The target is a tautomerase family protein from Bacillota, and the sequence shown may be a single domain of it. The binder is a 71-residue helical minibinder.

Target sequence: MPQVKIHMSQETKTKDSLLAAEIREVLTEALGIDKKIGQVMIYRTPAECRSIHESRDNNFVFVEINMYSGRSQEMKKNLLEKICLVIEKYTGIDLSNIISCIIEIPPENYYGGA

Starting binder: GGLSLAELEAREREILRRYNKLNAEFFGPADFARGAEEYYEVRRQFEPELQEYEAQLAEVRELVEERRRQQ

The predicted pose of the binder on its target:
């Protein structure tokens, strides 16, 4: 089930395919789940589509992680921290400008297909 | 009995560790579920032991809070 959405500036220089692949590896390893599941998508926004508060850098990164409800706070915190570290590694963006959150989905609100 | 605050907190950490390990094992197969029916089929296999750890954790947390108020 888990799905990762990474929102980055169009101008951030990194190899998106390599970043997405490592994020998916970290996702499955941190959650202890099968490497055949999970999705990662990178979304690039041009400068005219960004409004970032002056207390942050304009290269600010925002990550959303969808998963089923019920994982421990410890596991969720570990995942969030590891995701941010991978993004810092690939982008060079300071950790203070990388935010991640988990969106928990009740099983009743999820349809995984036929 | 008459466990210290430190002993109770150590007990809480161990119970939490075991609970988190079992919960992670549940999500291995549960993440393949395509919706509620398949999810709850997997959940039922783990539910009794998960509930036992939840009960133990609730009990030790009450004791920790009680001991903190006595300080």
């Amino acid at each position: 089930m888990p799905q990762v959405k990474i929102h980055m500036s169009q101008e951030t220089k990194t190899k998106d395919s390599l970043l997405a692949a490592e994020i998916r590896e970290v996702l499955t390893e941190a959650l202890g789940i099968d490497k055949k599941i999970g999705q990662v998508m990178i979304y690039r926004t041009p400068a005219e589509c960004r409004s970032i508060h002056e207390s942050r850098d304009n290269n600010f990164v925002f990550v959303e992680i969808n998963m089923y409800s019920g994982r421990s706070q410890e596991m969720k915190k570990n995942l969030l921290e590891k995701i941010c570290l991978v993004i810092e590694k690939y982008t060079g963006i300071d950790l203070s400008n990388i935010i991640s959150c988990i969106i928990e989905i009740p099983p009743e609100n999820y349809y995984g297909g036929a | 009995g008459g466990l210290s605050l430190a002993e109770l907190e150590a007990r809480e950490r161990e119970i939490l560790r075991r609970y988190n390990k079992l919960n992670a094992e549940f999500f291995g197969p549960a993440d393949f579920a395509r919706g509620a029916e398949e999810y709850y089929e997997v959940r039922r296999q783990f539910e009794p032991e998960l509930q036992e750890y939840e009960a133990q954790l609730a009990e030790v947390r009450e004791l920790v809070e009680e001991r903190r108020r006595q300080q």

The site consists mostly of loops. It takes in the target's N-terminal M1 and P2, the stretches from L31 to I37 and from Y68 to M75, and the C-terminal tail from P107 to A114.

All structures and binding outcomes here come from a model, and none has been measured. Each trial introduces mutations into the best binder so far, called the template, and is compared with it. The first template is the starting binder, which the model cannot place on the target with confidence.

## Trial 1

What does N20E+L22V+A24S+Q45P do to the starting binder?

Prediction: The combination is harmless, ranking about level with the template. Binder helix 1 gains a negative charge, a shorter branched side chain and a hydroxyl, while helix 2 gains a proline. The binder still has no dependable position on the target, so no contacts can be assigned. The template stays.

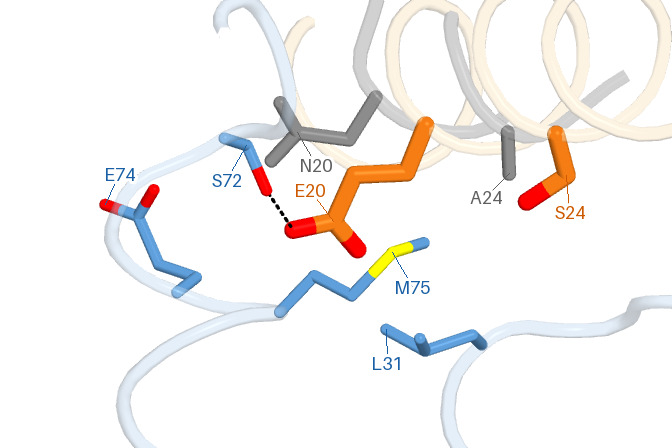
N20E and A24S near target L31, S72, E74 and M75, with old side chains in gray, new ones in orange and target residues in blue. The close-ups each come from a single predicted structure, whose polar contacts are dashed; the discussion ignores those that don't recur across predictions.

## Trial 2

What happens with N20E alone?

Prediction: Binding is essentially unchanged. Exchanging a neutral amide for a longer, acidic side chain in helix 1 leaves the binder's placement unresolved, and the mutation is not kept.

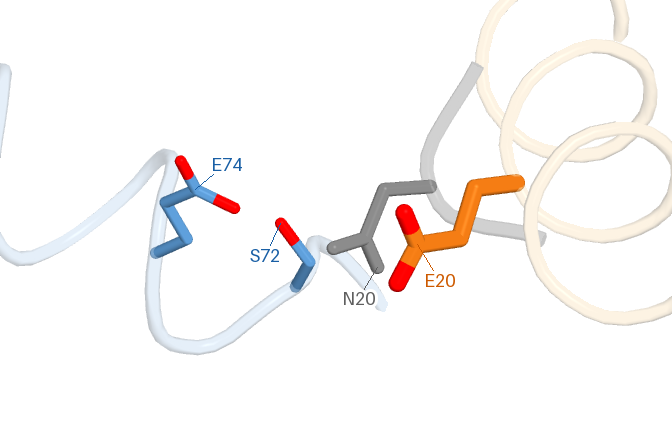
N20E with target S72 and E74.

## Trial 3

How does F27Y+Y40L compare with the template?

Prediction: It ranks worse. The pair adds a hydroxyl to a ring in helix 1 and replaces a ring in helix 2 with an aliphatic side chain. Neither binder docks convincingly, so contacts cannot explain the drop, and both mutations are discarded.

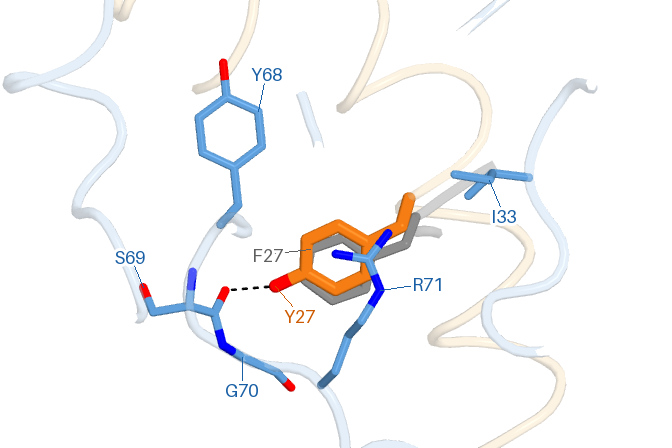
F27Y with target I33, Y68, S69, G70 and R71.

## Trial 4

What is the effect of replacing two charged residues with hydrophobic ones, D31F+R34M?

Prediction: The pair is harmful. It removes an acid at the end of helix 1 and a base in the following loop. Either charge could matter, but without a reliable complex the cause remains open. The template stays.

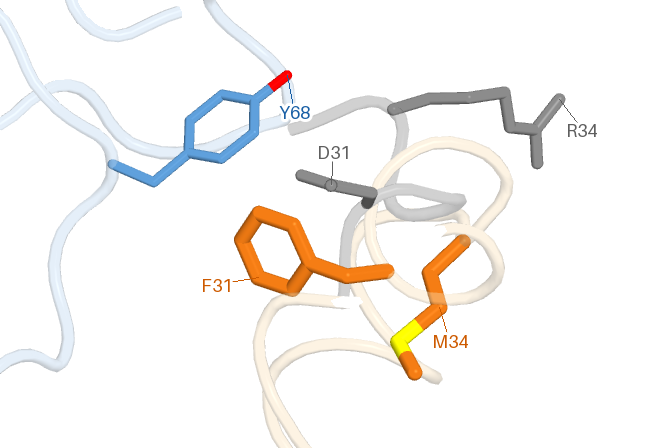
D31F and R34M with target Y68, the old and new binders overlaid.

## Trial 5

How does A30Q fare, near the end of helix 1?

Prediction: Binding is reduced, and the alanine stays. Glutamine is longer and more polar, which may suit this position poorly, though the uncertain docking offers no contact to support that idea.

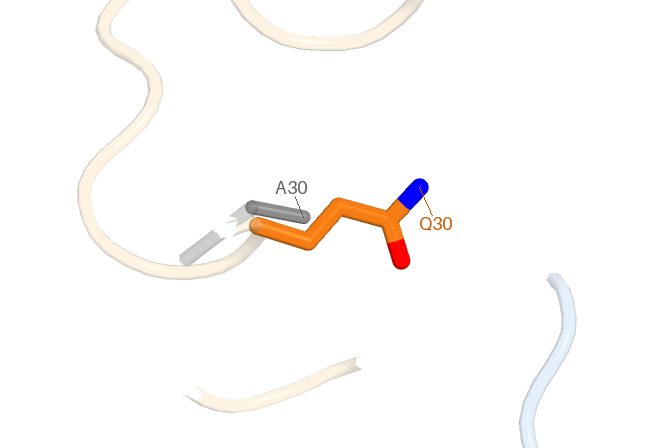
A30Q, with no target residue near enough to be drawn.

## Trial 6

What does A30I+F32S+A33G do where helix 1 meets the loop?

Prediction: The set is expected to impair binding. Isoleucine adds bulk, serine removes an aromatic ring and glycine allows more backbone motion. Any of these could unsettle the turn, but placement is doubtful both before and after. None is kept.

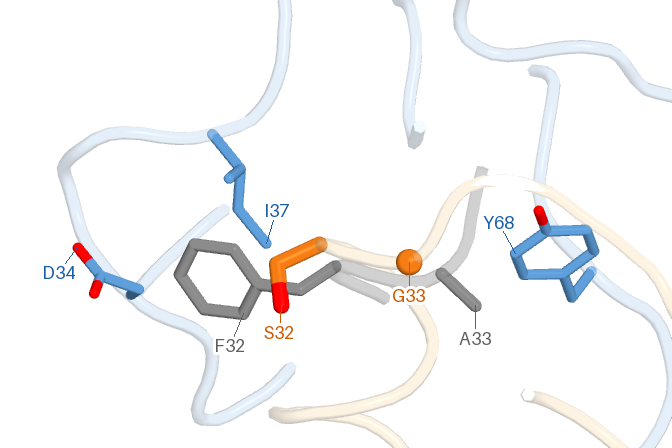
F32S and A33G with target D34, I37 and Y68.

## Trial 7

What comes of reversing a charge with D31R?

Prediction: This variant ranks worse and is set aside. A single mutation is responsible, which suggests that the end of helix 1 prefers a short acid to a long base. No trustworthy pose is available to show why.

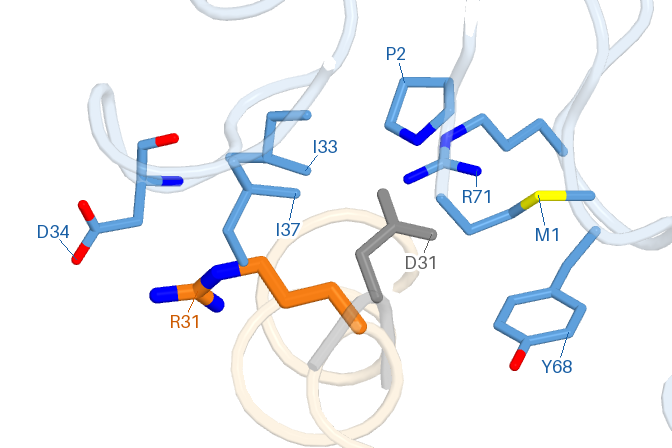
D31R with target M1, P2, I33, D34, I37, Y68 and R71.

## Trial 8

How does N20E+F27H+R34F+Y39M perform?

Prediction: The combination is harmful. It adds an acid and a more polar ring to helix 1, trades the loop's arginine for a ring and removes a ring from helix 2. N20E alone is harmless, so suspicion falls on the others, but the binder remains too poorly placed to say more. The template stays.

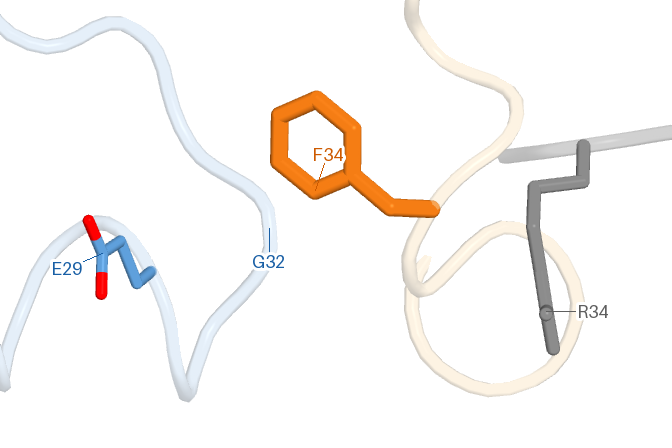
R34F with target E29 and G32, the old and new binders overlaid.

## Trial 9

What follows from adding two hydroxyls to helix 1 with A24T+F32Y?

Prediction: Binding is improved, and the model now places the binder with confidence. Binder T24 rests against target G32 and M75. Binder Y32 lies against target D34 and I37 and forms a hydrogen bond with target D34.

Tyrosine keeps the ring of phenylalanine and adds a hydrogen bond donor, a plausible match for an acid beside a hydrophobic residue. Threonine offers a little more packing surface than alanine. The gain cannot be divided between them, and both enter the template.

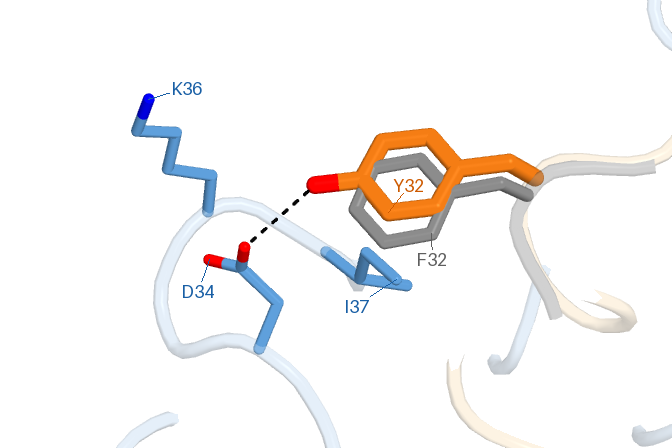
F32Y with target D34, K36 and I37.

## Trial 10

What happens when G28W puts the largest side chain in place of the smallest?

Prediction: The mutation is helpful. In helix 1, binder G28 only grazes target I37, whereas W28 spreads across target G32, I33 and D34. The broad indole probably covers loop surface that glycine leaves exposed. The variant comes out ahead even though binder Y39 loses a hydrogen bond to the backbone of target S69. W28 is carried forward.

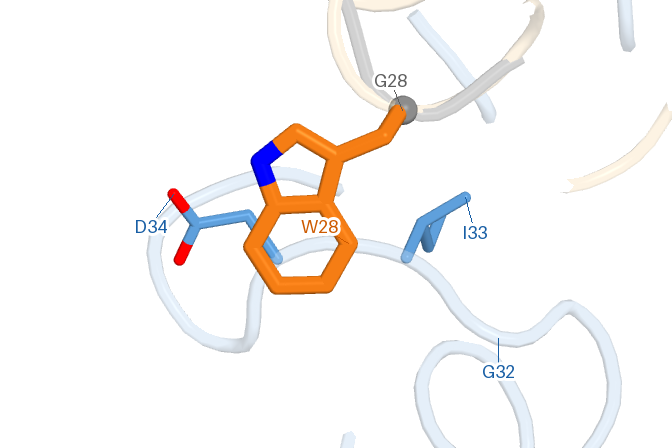
G28W with target G32, I33 and D34.

## Trial 11

How does T24P+D31E+Y39W+Y40E compare?

Prediction: It ranks far worse, and the binder no longer has a well-defined position. In the template, binder T24 touches target G32. Binder D31 forms a salt bridge with target R71 and a backbone hydrogen bond with target M1, and packs against target P2 and I37. In helix 2, binder Y39 contacts target Y68 and P107, while binder Y40 contacts target P107 and E108, hydrogen bonding to the latter.

Proline may distort helix 1, the longer E31 may fit poorly, and E40 would bring a negative charge up to target E108. No single cause is isolated, and the template stays.

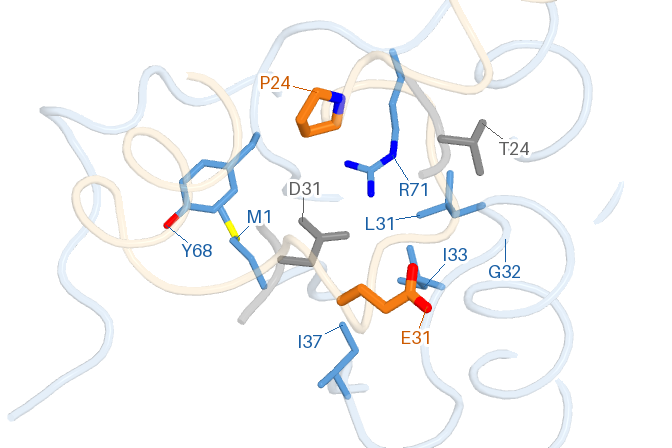
D31E and T24P with target M1, L31, G32, I33, I37, Y68 and R71, the two binders overlaid.

## Trial 12

What does N20E+Y39W+Q45P do to the current template?

Prediction: The set is expected to improve binding. Binder N20 merely brushes target S72, whereas E20 packs against it and forms a hydrogen bond, at the price of sitting near the like charge of target E74. Binder W39 keeps the tyrosine's contacts with target Y68 and P107 using a larger ring. Position 45 has no lasting target contact before or after.

Elsewhere, target E74 gains packing from binder L16 and a salt bridge with binder R61, while binder D31 loses touch with target I37. N20E makes no difference in the starting binder, but it may count once the binder is seated. All three mutations are kept, with no individual credit.

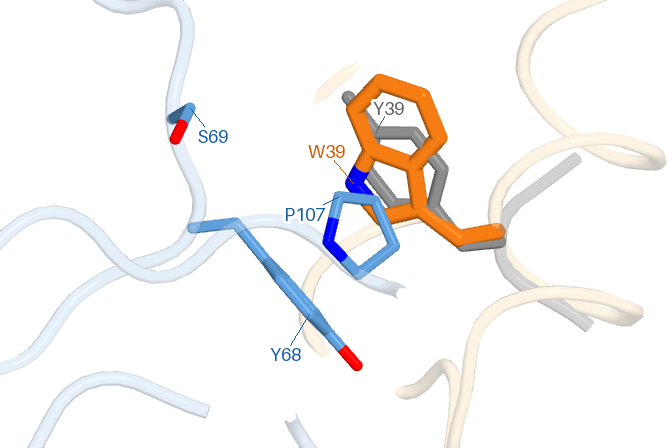
Y39W with target Y68, S69 and P107.

## Trial 13

What is the effect of F27L+A33V+R34K?

Prediction: Binding is greatly reduced, and the docking becomes unreliable. In the template, binder F27 lies against target G70 and R71, and the backbone of binder A33 hydrogen bonds to target Y68. Binder R34 packs along target G112 and A114 and hydrogen bonds to the backbone of each.

The substitutions look conservative, yet leucine lacks a flat ring, valine adds branching beside the backbone, and lysine keeps the charge without arginine's broad hydrogen bonding group. Any could contribute, and none is kept.

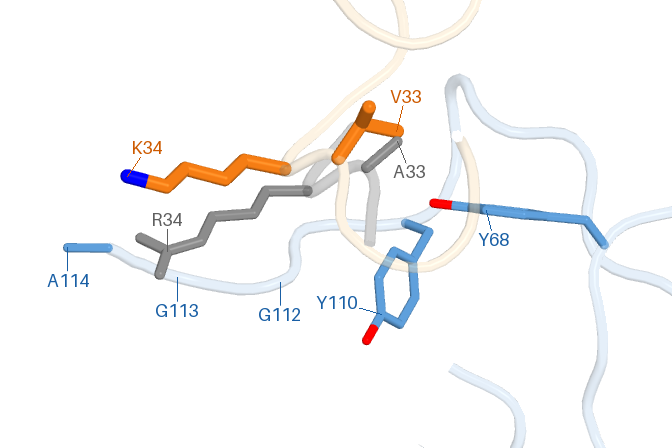
R34K and A33V with target Y68, Y110, G112, G113 and A114.

## Trial 14

How does a charge reversal in helix 2, E54R, fare?

Prediction: It is harmful. Neither side chain holds a steady contact with the target, but binder L16 loses its packing on target E74 and binder E20 its packing on target S72. The effect appears indirect, perhaps through a shift in how the helices sit. E54 stays.

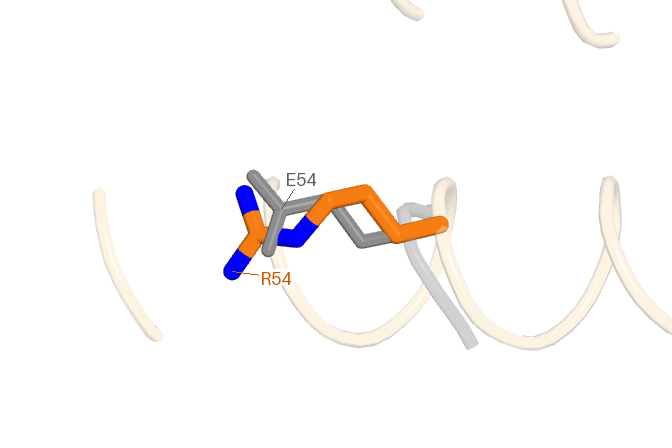
E54R, with no target residue near enough to be drawn.

## Trial 15

What happens with Y19F+N23S in helix 1?

Prediction: The pair ranks better. Binder Y19 only skims target G70 and S72, while F19 packs against target S72. Binder N23 hydrogen bonds to the backbone of target G70, and the shorter S23 gives this up, keeping just a light touch on target G70 and R71.

Binder E20 also gains contact with target M75, and binder F27 with target Y68. Trimming the two side chains may let the helix settle more snugly, outweighing the lost hydrogen bond. Both mutations join the template.

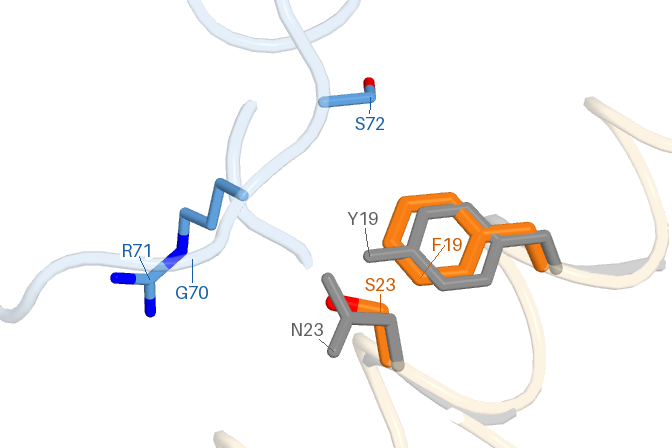
N23S and Y19F with target G70, R71 and S72.

## Trial 16

What does I15V+E49D+Q51K+Y53L do?

Prediction: The combination is helpful and becomes the template. Position 15 is in helix 1 and the others are in helix 2, and none makes a sustained target contact before or after. The contacts do not explain the gain, which might come from the binder's own packing or surface charge.

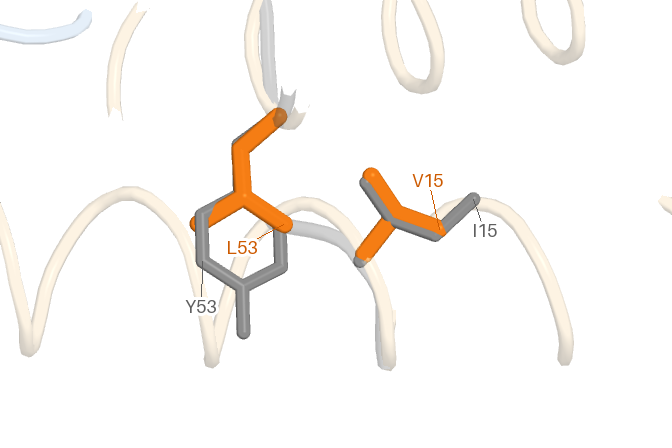
I15V and Y53L, with no target residue near enough to be drawn.

## Trial 17

How does enlarging two helix 1 residues with A30L+Y32W turn out?

Prediction: The pair is strongly harmful, leaving the binder's placement uncertain. In the template, binder A30 makes only glancing contact with target Y68, and binder Y32 packs against target D34 and I37. Tryptophan lacks the hydroxyl with which tyrosine can hydrogen bond to target D34, and leucine may crowd the turn. The two effects are not separated, although every variant tried with a larger residue at position 30 ranks worse. The template stays.

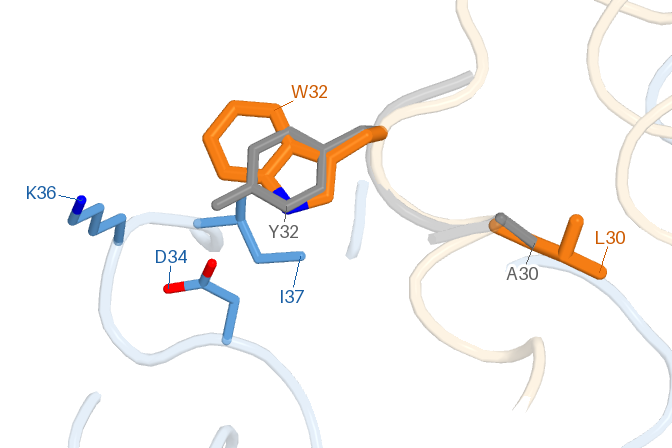
Y32W and A30L with target D34, K36 and I37.

## Trial 18

What comes of A33E in the binder's loop?

Prediction: This one mutation is expected to impair binding severely, and the model loses confidence in the complex. Binder A33 hydrogen bonds to target Y68 through its backbone, which glutamate could also do in principle. The likely problem is therefore a long, charged side chain that cannot be accommodated while the loop holds that position. A33 stays.

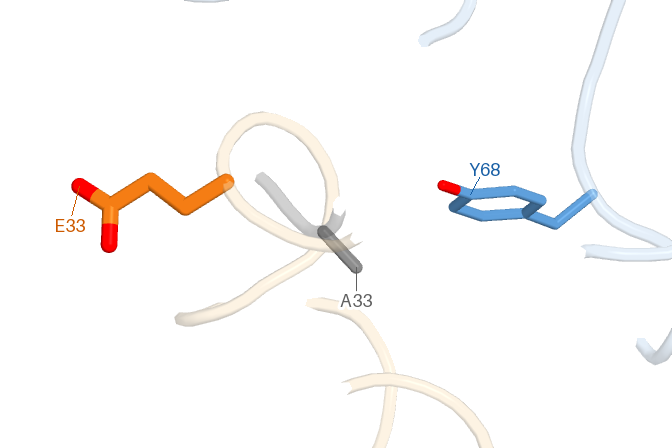
A33E with target Y68.

## Trial 19

How does D31R+R34Y+W39V+Y40K compare with the template?

Prediction: It ranks far worse, with no dependable docking, and is discarded. Binder R31 would set a positive charge against target R71, where D31 forms a salt bridge. Y34 replaces the arginine that grips target G112 and A114. V39 and K40 remove the rings that cover target Y68, P107 and E108. The blame cannot be apportioned, though D31R alone is also predicted to be harmful in the starting binder.

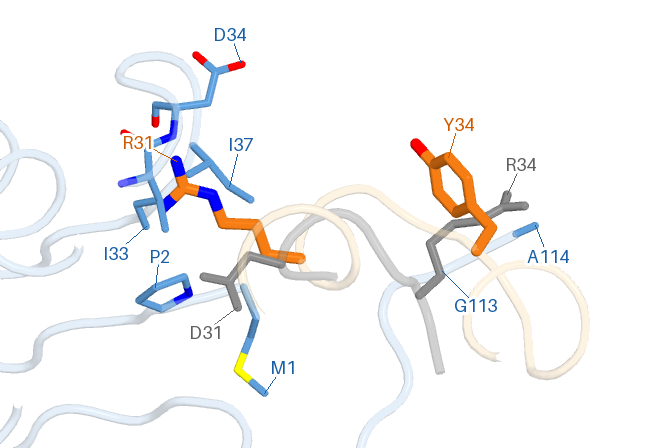
D31R and R34Y with target M1, P2, I33, D34, I37, G113 and A114, the two binders overlaid.

## The resulting binder

The best design overall comes from trial 16 and carries I15V+Y19F+N20E+N23S+A24T+G28W+F32Y+Y39W+Q45P+E49D+Q51K+Y53L. It ranks far better than the starting binder, and its predicted interface is confident.

Final binder: GGLSLAELEAREREVLRRFEKLSTEFFWPADYARGAEEWYEVRRPFEPDLKELEAQLAEVRELVEERRRQQ

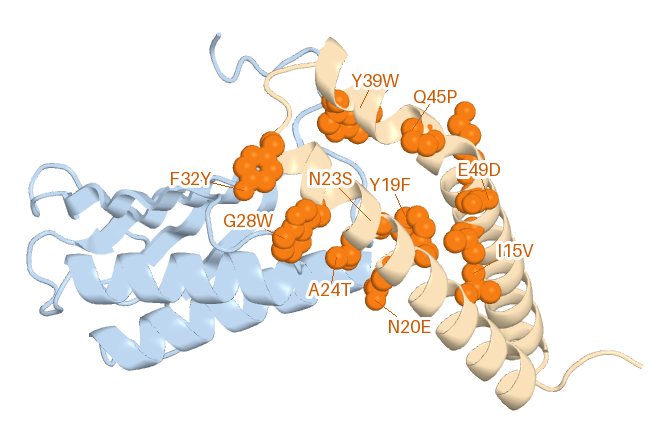
The whole final complex, with the target in pale blue, the binder in pale orange and side chains that differ from the start as orange spheres.

## What the target wants

The predictions favor aromatic side chains laid across the target's loops. Binder W28, the one gain traced to a single mutation, covers target G32, I33 and D34, with the small T24 nearby. Binder Y32 supplies a ring for target I37 and a hydroxyl for target D34. Binder F27 meets target Y68, G70 and R71, while W39 and Y40 flank target P107, with Y40 hydrogen bonding to target E108.

Around the binder's turn, they favor the original residues: a short acid at 31 for target R71, alanine at 30 and 33, and arginine at 34 for the target's tail. The backbones of binder D31, A33, R34 and A36 hydrogen bond to target M1, Y68, G112 and P107, respectively, so the shape of this turn probably matters as much as its side chains. At the edge of the site, binder F19 and E20 meet target S72, and binder L16 and R61 offer packing and a positive charge to target E74.

The clearest things to avoid in the predictions are glutamate at 33, arginine at 31, glutamine at 30 and arginine at 54, each harmful alone. Proline at 24, replacing Y32 or R34, and removing the rings at 27, 39 or 40 also look unfavorable, though that evidence comes only from combined mutations.